# Designing a minibinder against a thioesterase domain

The target, a thioesterase domain-containing protein from Actinomycetota: MTTDITSSLGAGFDSEIGLQFLELTPDGGVARLEINDKLLQPWGIVHGGVYCAVIESLASVSGQVWLSENGGGHVVGVNNNTDFLRAISAGTVTAVSVPIHRGRRQQLWLITITDDNERVVARGQVRLQNLPPE

The starting binder, a two-helix design of 79 residues: SEPVREINTLVAIFMALQRALRDARRRLRKVEEELEKGGGGDAEELKKQIAELEKEIEKLRKMIKAVIQMMREVTKANQ

Predicted starting complex, target first:
């Protein structure tokens, strides 16, 4: 009954957009994304959905790591409220996650995305539901 | 290897292990329910399956702990 974990490595939405995790602990993480043409919407700036995806992924992984050391189970996203604060078309963005609340039933995470000049380009809060191990 | 690639790999492994753990627990519940409903002549086979699934679950839990510790160590080394 062995799952082939290696066959799933490097696949999925995060990999397709080029999301790179730089730091990850139960208390938060850092991710990076290089902007390329496939991430742009028709007017030539980064698609807002890209920021939503980065924010969701970093929050979910951060929350899952914390939950694995704090009772177990798995997280599911229940709300992603993201503001788009600055238009960019190139460069690299950095996302940082910080916990706001980590409880028995739910977690709330704040993710801030900055550009190459440390200006905030997007910010979101993600609410996660903690589901029990069964 | 570059610290960025190491963290990406550890995250991918971590999430795959979490999925495998969840799947193994779902299978365990199914076999336990089948045994409770009177597995008929298959009770010994069902008990063997339960034991093997419990071993798999414990192995997965240990692997998850190890990966989290590796993420802590790589993160510290990057600072």
């Amino acid at each position: 009954m062995t799952t082939d974990i290696t066959s799933s490595l490097g696949a999925g939405f995060d990999s397709e957009i080029g999301l790179q995790f730089l730091e990850l602990t139960p208390d938060g993480g850092v991710a990076r994304l290089e902007i390329n043409d496939k991430l742009l919407q028709p007017w030539g700036i980064v698609h807002g959905g890209v920021y939503c995806a980065v924010i969701e992924s970093l929050a979910s992984v951060s929350g899952q790591v914390w939950l694995s050391e704090n009772g177990g189970g798995h997280v599911v996203g229940v709300n992603n409220n993201t503001d788009f604060l600055r238009a960019i078309s190139a460069g690299t963005v950095t996302a940082v996650s910080v916990p706001i609340h980590r409880g028995r039933r739910q977690q709330l995470w704040l993710i801030t995305i900055t550009d190459d000049n440390e200006r905030v380009v997007a910010r979101g809060q993600v609410r996660l539901q903690n589901l029990p191990p069964e | 290897s570059e610290p960025v690639r190491e963290i990406n790999t550890l995250v991918a492994i971590f999430m795959a292990l979490q999925r495998a753990l969840r799947d193994a627990r779902r299978r365990l519940r199914k076999v336990e329910e089948e045994l409770e409903k009177g597995g008929g002549g298959d009770a010994e086979e069902l008990k063997k399956q339960i034991a093997e699934l419990e071993k798999e679950i414990e192995k997965l839990r240990k692997m998850i702990k190890a990966v989290i510790q590796m993420m802590r160590e790589v993160t510290k080394a990057n600072q």

The site spans the target's strand from Q20 to T25, a helical face carrying V61, Q64, V65, S68 and E69, and nearby loops. All structures and binding effects here are computed, not measured. Each design is compared with the reference, the best design so far.

## Design 1

Is I to M at position 7 better, worse or a tie? Far better, by prediction. Binder I7 rests on target F21 and L22, whereas M7 also reaches E23 and L24. The longer, flexible side chain probably follows the strand more closely. Elsewhere, binder N8 gains a hydrogen bond to the target's L19 backbone, and binder I13 loosens against target L9. This design becomes the reference.

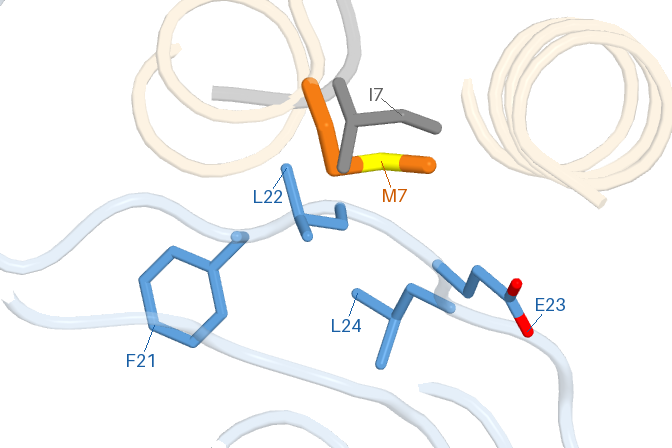
I to M at position 7 (old side chain gray, new orange) beside target F21 to L24 (blue). The close-ups each come from a single predicted structure, whose polar contacts are dashed; the discussion ignores those that don't recur across predictions.

## Design 2

Would F to M at position 14 with T to I at 75 be expected to raise or lower binding? Most likely lower it sharply, as no reliable complex is predicted. Binder F14 lies on target Q64, V65 and S68, while binder T75 hydrogen-bonds to the target's L24 backbone. Methionine lacks the flat ring and isoleucine the hydroxyl, so either could be responsible.

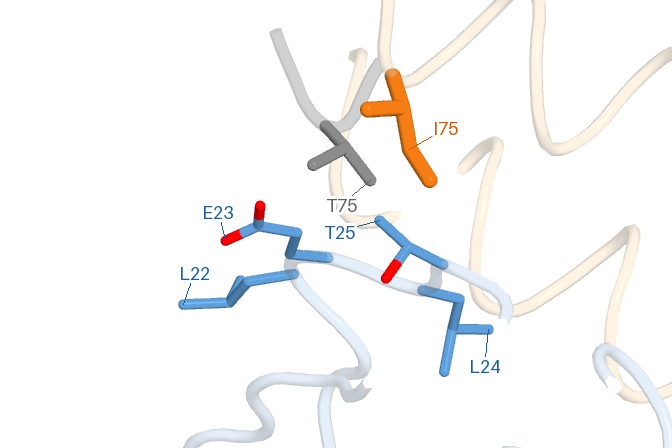
T to I at position 75 beside target L22 to T25.

## Design 3

Does M to F at position 7 favour modelled binding? The prediction strongly disfavours it, and the binder's placement becomes uncertain. Both isoleucine and methionine fit against target F21 and L22, so a rigid ring is probably the wrong shape here.

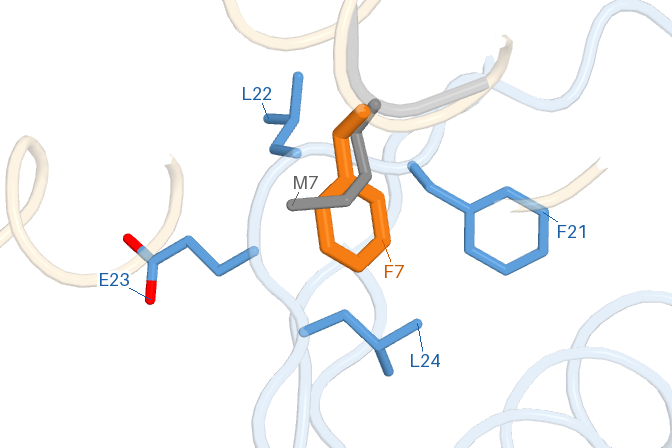
M to F at position 7, laid onto the reference pose, beside target F21 to L24.

## Design 4

How does E to A at position 6 compare? It is predicted to be far worse, with no dependable binding arrangement. Binder E6 has no lasting contact with the target, so the contacts do not explain this result.

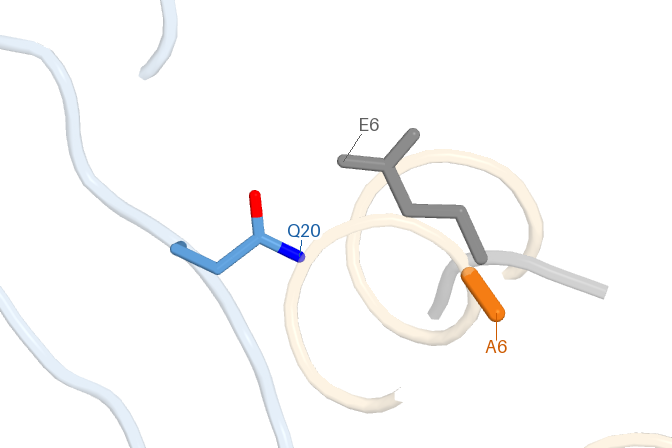
E to A at position 6, laid onto the reference pose, near target Q20.

## Design 5

What happens to computed binding with L to E at position 17, R to E at 25, N to D at 78 and Q to I at 79? It is expected to fall. Binder D78 loses the hydrogen bond to the target's L22 backbone, plausibly because aspartate lacks asparagine's donor group. Binder I79 leaves target E23, and binder E17 only grazes target I5. Binder E25 keeps target P133 and adds E134, a fellow acid. No single change can be blamed.

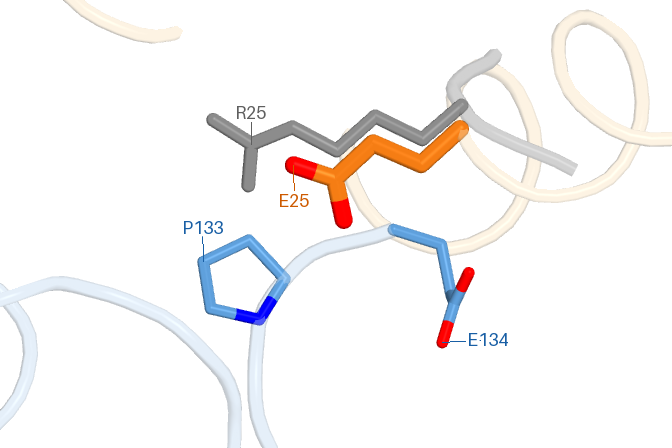
R to E at position 25 beside target P133 and E134.

## Design 6

Are A to P at position 12 and F to W at 14 expected to favour binding? They strongly disfavour it in the model, which finds no convincing complex. Proline may kink the binder's first helix where A12 meets target L9, and tryptophan may crowd the target's helical face.

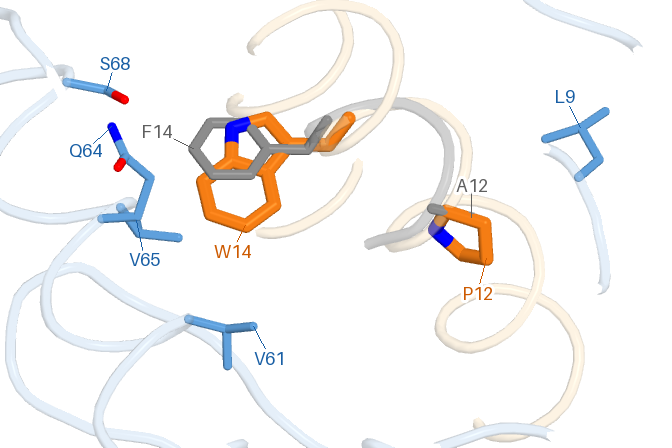
F to W at position 14 and A to P at 12, with target L9, Q64, V65 and S68.

## Design 7

Where do V to R at position 11, F to Y at 14, L to I at 17 and R to N at 29 leave the design? Far worse, by prediction, and without a settled pose. Arginine brings bulk and charge to where binder V11 meets nonpolar target F21 and V61. Asparagine cannot keep binder R29's salt bridge to target E134. Both are plausible costs, though neither is isolated.

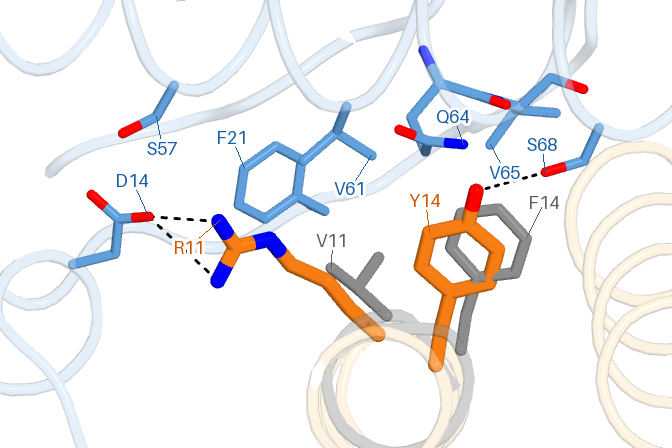
V to R at position 11 and F to Y at 14, with target F21, V61, Q64 and V65.

## Design 8

Is N to I at position 8 predicted to raise or lower binding? Lower it greatly, most likely, since the model no longer docks the binder reliably. Binder N8 hydrogen-bonds to the backbone of target L19 and F21. Isoleucine's side chain cannot, which suggests that these bonds help anchor the first helix.

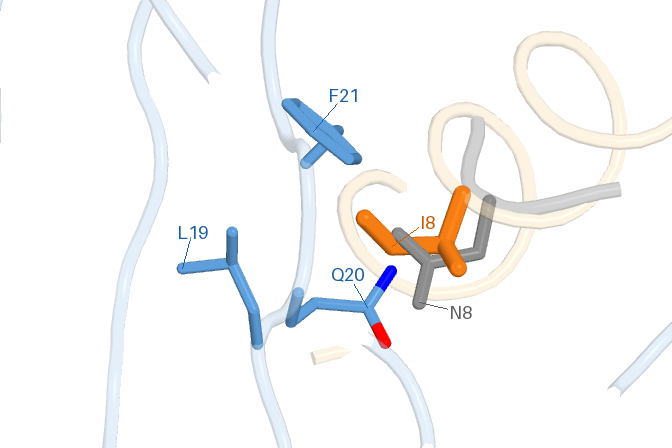
N to I at position 8, laid onto the reference pose, beside target L19 to F21.

## Design 9

Does N to Y at position 78 favour modelled binding? It is predicted to disfavour it. Binder Y78 lies against target L22 and E23 but gives up the hydrogen bond to the L22 backbone. Packing apparently fails to repay that loss, even with a new hydrogen bond from binder Q79 to target E23.

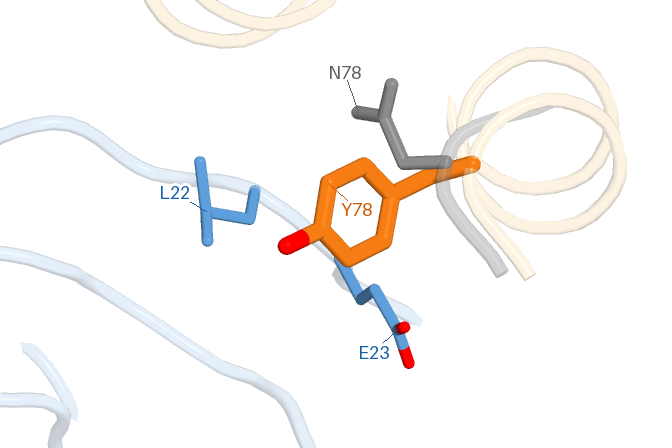
N to Y at position 78 beside target L22 and E23.

## Design 10

Are N to H at position 8, M to R at 15, Q to R at 18 and R to K at 72 better, worse or a tie? Together they are computed to be far worse, yielding no trustworthy complex. Binder N8's backbone bonds, Q18's hydrogen bond to target S68 and R72's salt bridge to target E69 are all at risk. These polar contacts probably depend on side-chain length and shape.

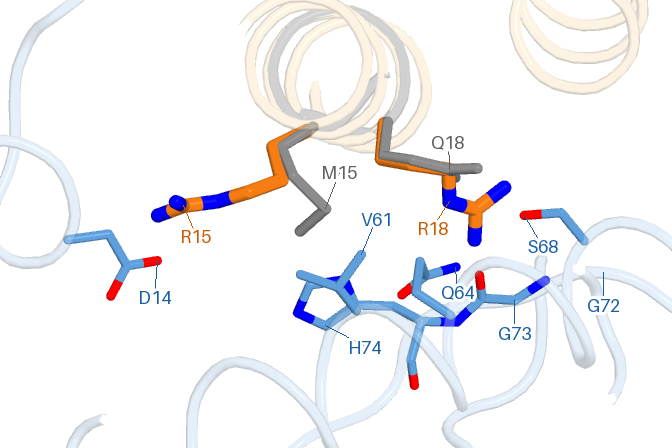
Q to R at position 18 and M to R at 15, laid onto the reference pose, near target Q64, S68 and H74.

## Design 11

How would I to L at position 13 with T to I at 75 affect computed binding? A steep drop is predicted, with no clear pose. Binder I13 only brushes target L9, so suspicion falls on losing T75's bond to the target's L24 backbone. This agrees with design 2, although neither tests that change alone.

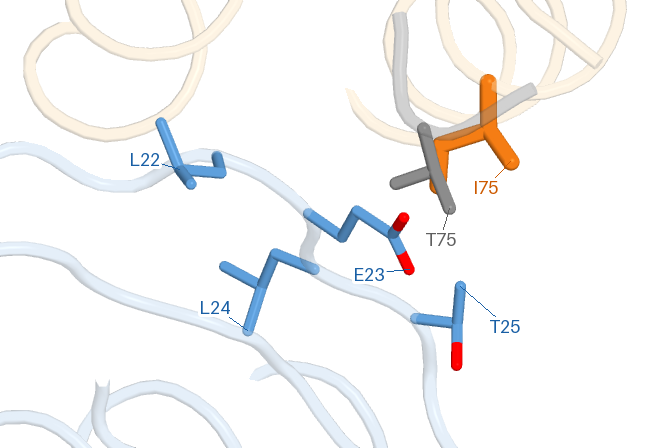
T to I at position 75 against the target strand from L22 to T25.

## Design 12

Are R to F at position 25 and R to K at 27 expected to favour binding? They are, according to the prediction. Binder F25 keeps the contact with target P133 and extends to E134, and aromatic rings often stack well on proline. Binder K27 grazes target M1, while binder Q79 gains a hydrogen bond to target E23. Credit belongs to the pair, and both enter the reference.

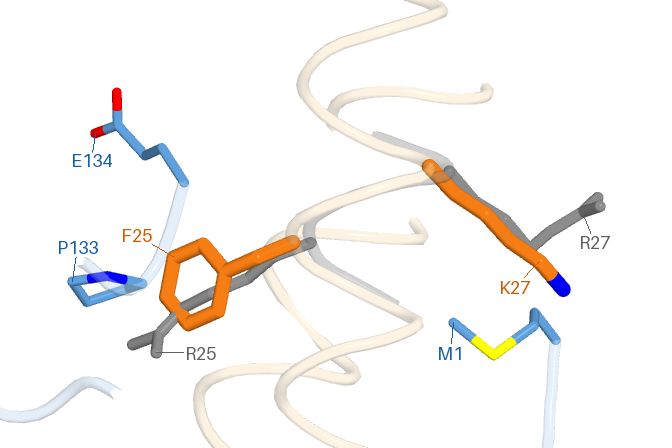
R to F at position 25 and R to K at 27, with target M1, P133 and E134.

## Design 13

How do M to G at position 15 and L to E at 21 compare? They give a predicted tie. Binder M15's faint touch on target Q64 disappears, as does binder A16's contact with target I5. Position 21 has no stable contact either way. These positions seem peripheral, and the reference stays.

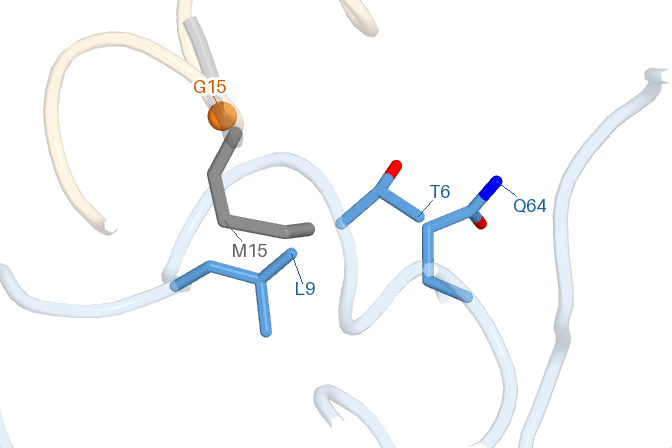
M to G at position 15 near target T6, L9 and Q64.

## Design 14

Would A to L at position 12, R to H at 19, L to E at 21 and N to R at 78 be expected to raise or lower binding? Raise it, by prediction. Binder R78 trades the backbone hydrogen bond for packing on target L22 and E23, plus a salt bridge to E23. That charge pairing, which tyrosine cannot offer, may outweigh repulsion from target R32, though it is not tested alone.

Binder L12 only skims target L9, H19 loses the bond to target S8, and E21 remains out of contact. Binder I68 and R72 gain target P26 and T25 respectively, while binder V11 leaves target V61. All four changes are carried forward.

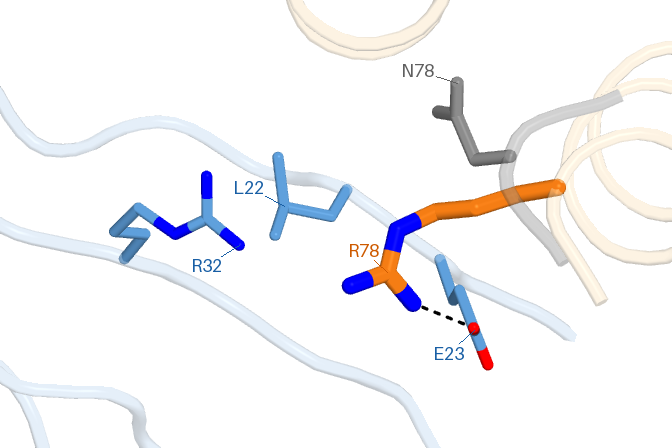
N to R at position 78 with target L22, E23 and R32.

## Design 15

Does D to S at position 42 favour or disfavour modelled binding? Neither, by prediction. Both side chains sit away from the target, so the reference stays.

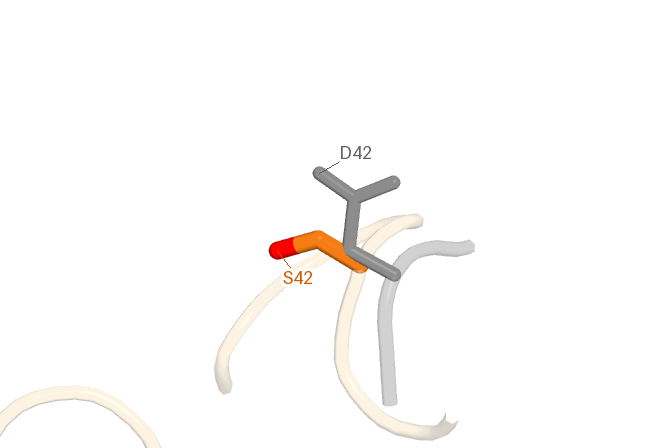
D to S at position 42, with no target residue close enough to draw.

## Design 16

Is F to W at position 14 with M to V at 71 better, worse or a tie? Far worse in the model, which cannot place the binder with confidence. Binder M71 spans target L24 and V65, a gap valine may be too short to fill. Tryptophan may again crowd the target's helix.

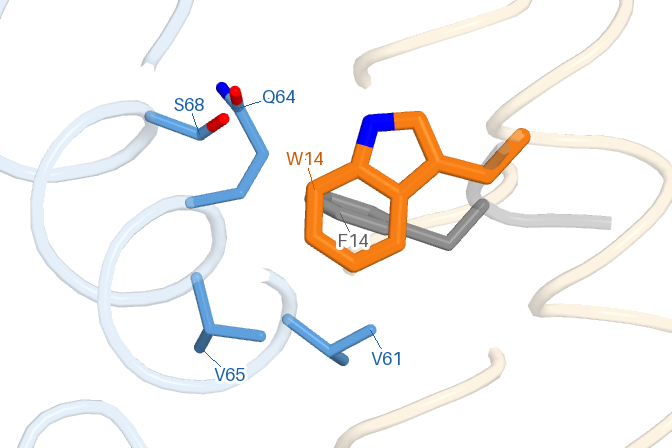
F to W at position 14 beside target V61, Q64, V65 and S68.

## Design 17

What happens to computed binding with L to I at position 12, F to L at 14, F to N at 25 and R to N at 78? It is expected to weaken. Binder L14 only grazes target Q64, V65 and S68, the salt bridge from binder position 78 goes, and binder M71 leaves target L24. Binder I12 settles on target L9, and binder N25 and N78 bond to the backbone of target P133 and L22 respectively, but these gains apparently fall short.

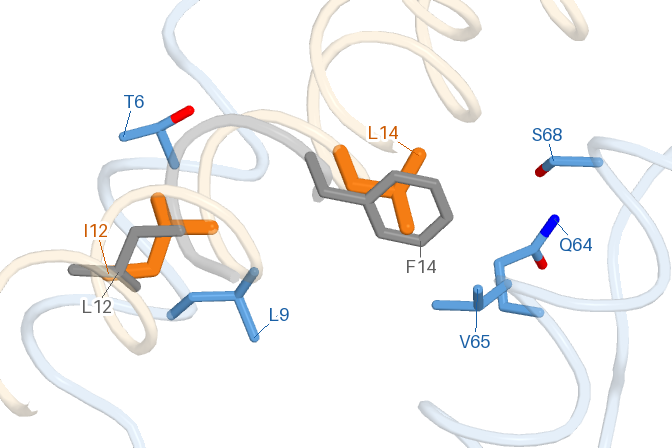
F to L at position 14 and L to I at 12, with target L9, Q64, V65 and S68.

## Design 18

Do V to T at position 11, F to Y at 14, Q to E at 18 and V to A at 74 favour modelled binding? They are predicted to disfavour it strongly, leaving no credible pose. Threonine and tyrosine bring hydroxyls to contacts with nonpolar target F21 and V65. Glutamate may upset binder Q18's hydrogen bonds to target Q64 and S68. Binder V74 hardly meets target L22. The individual effects remain unresolved.

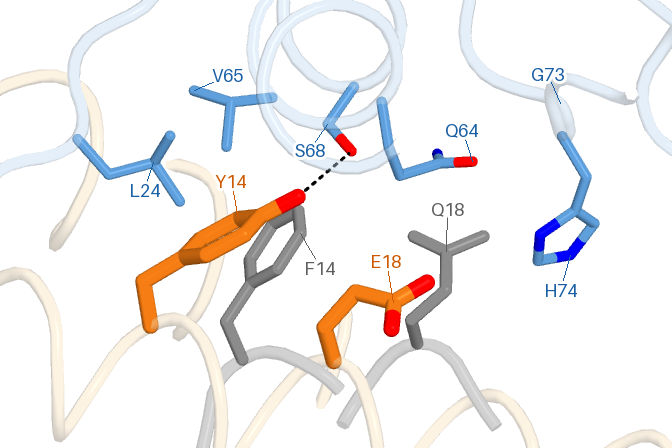
F to Y at position 14 and Q to E at 18, near target Q64, V65, S68 and H74.

## What this target wants

The best overall is design 14, predicted to bind far better than the start: SEPVREMNTLVLIFMALQHAERDAFRKLRKVEEELEKGGGGDAEELKKQIAELEKEIEKLRKMIKAVIQMMREVTKARQ

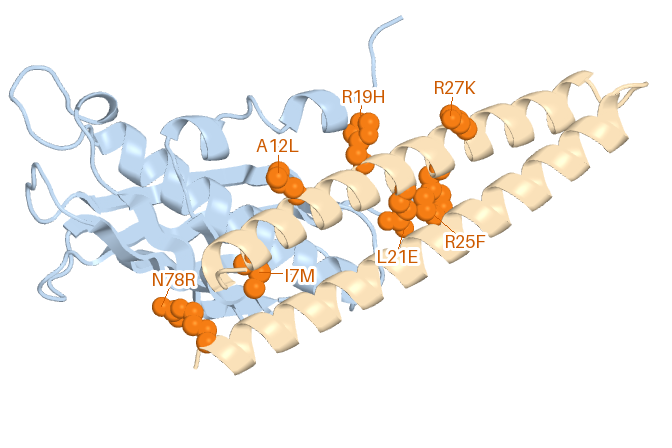
The final complex, with the target pale blue, the binder pale orange and side chains that differ from the start as orange spheres.

Along the target's strand, the predictions favour flexible methionine at binder position 7, small nonpolar valine at 11, and backbone hydrogen bonds from N8 and T75. On the target's helical face, they favour binder F14 for packing, Q18 for hydrogen bonds, M71 to bridge toward the strand, and R72 to pair with target E69. At the edges, they favour binder F25 against target P133 and R78 against target E23. Of these preferences, only those at positions 7 and 8 rest on isolated changes.

The predictions argue against phenylalanine at binder position 7, isoleucine at 8, tyrosine at 78 and, for unclear reasons, alanine at 6. Every design that replaces binder F14 or T75 also fares worse, though always alongside other changes. Binder positions 15, 21 and 42 appear to leave more freedom.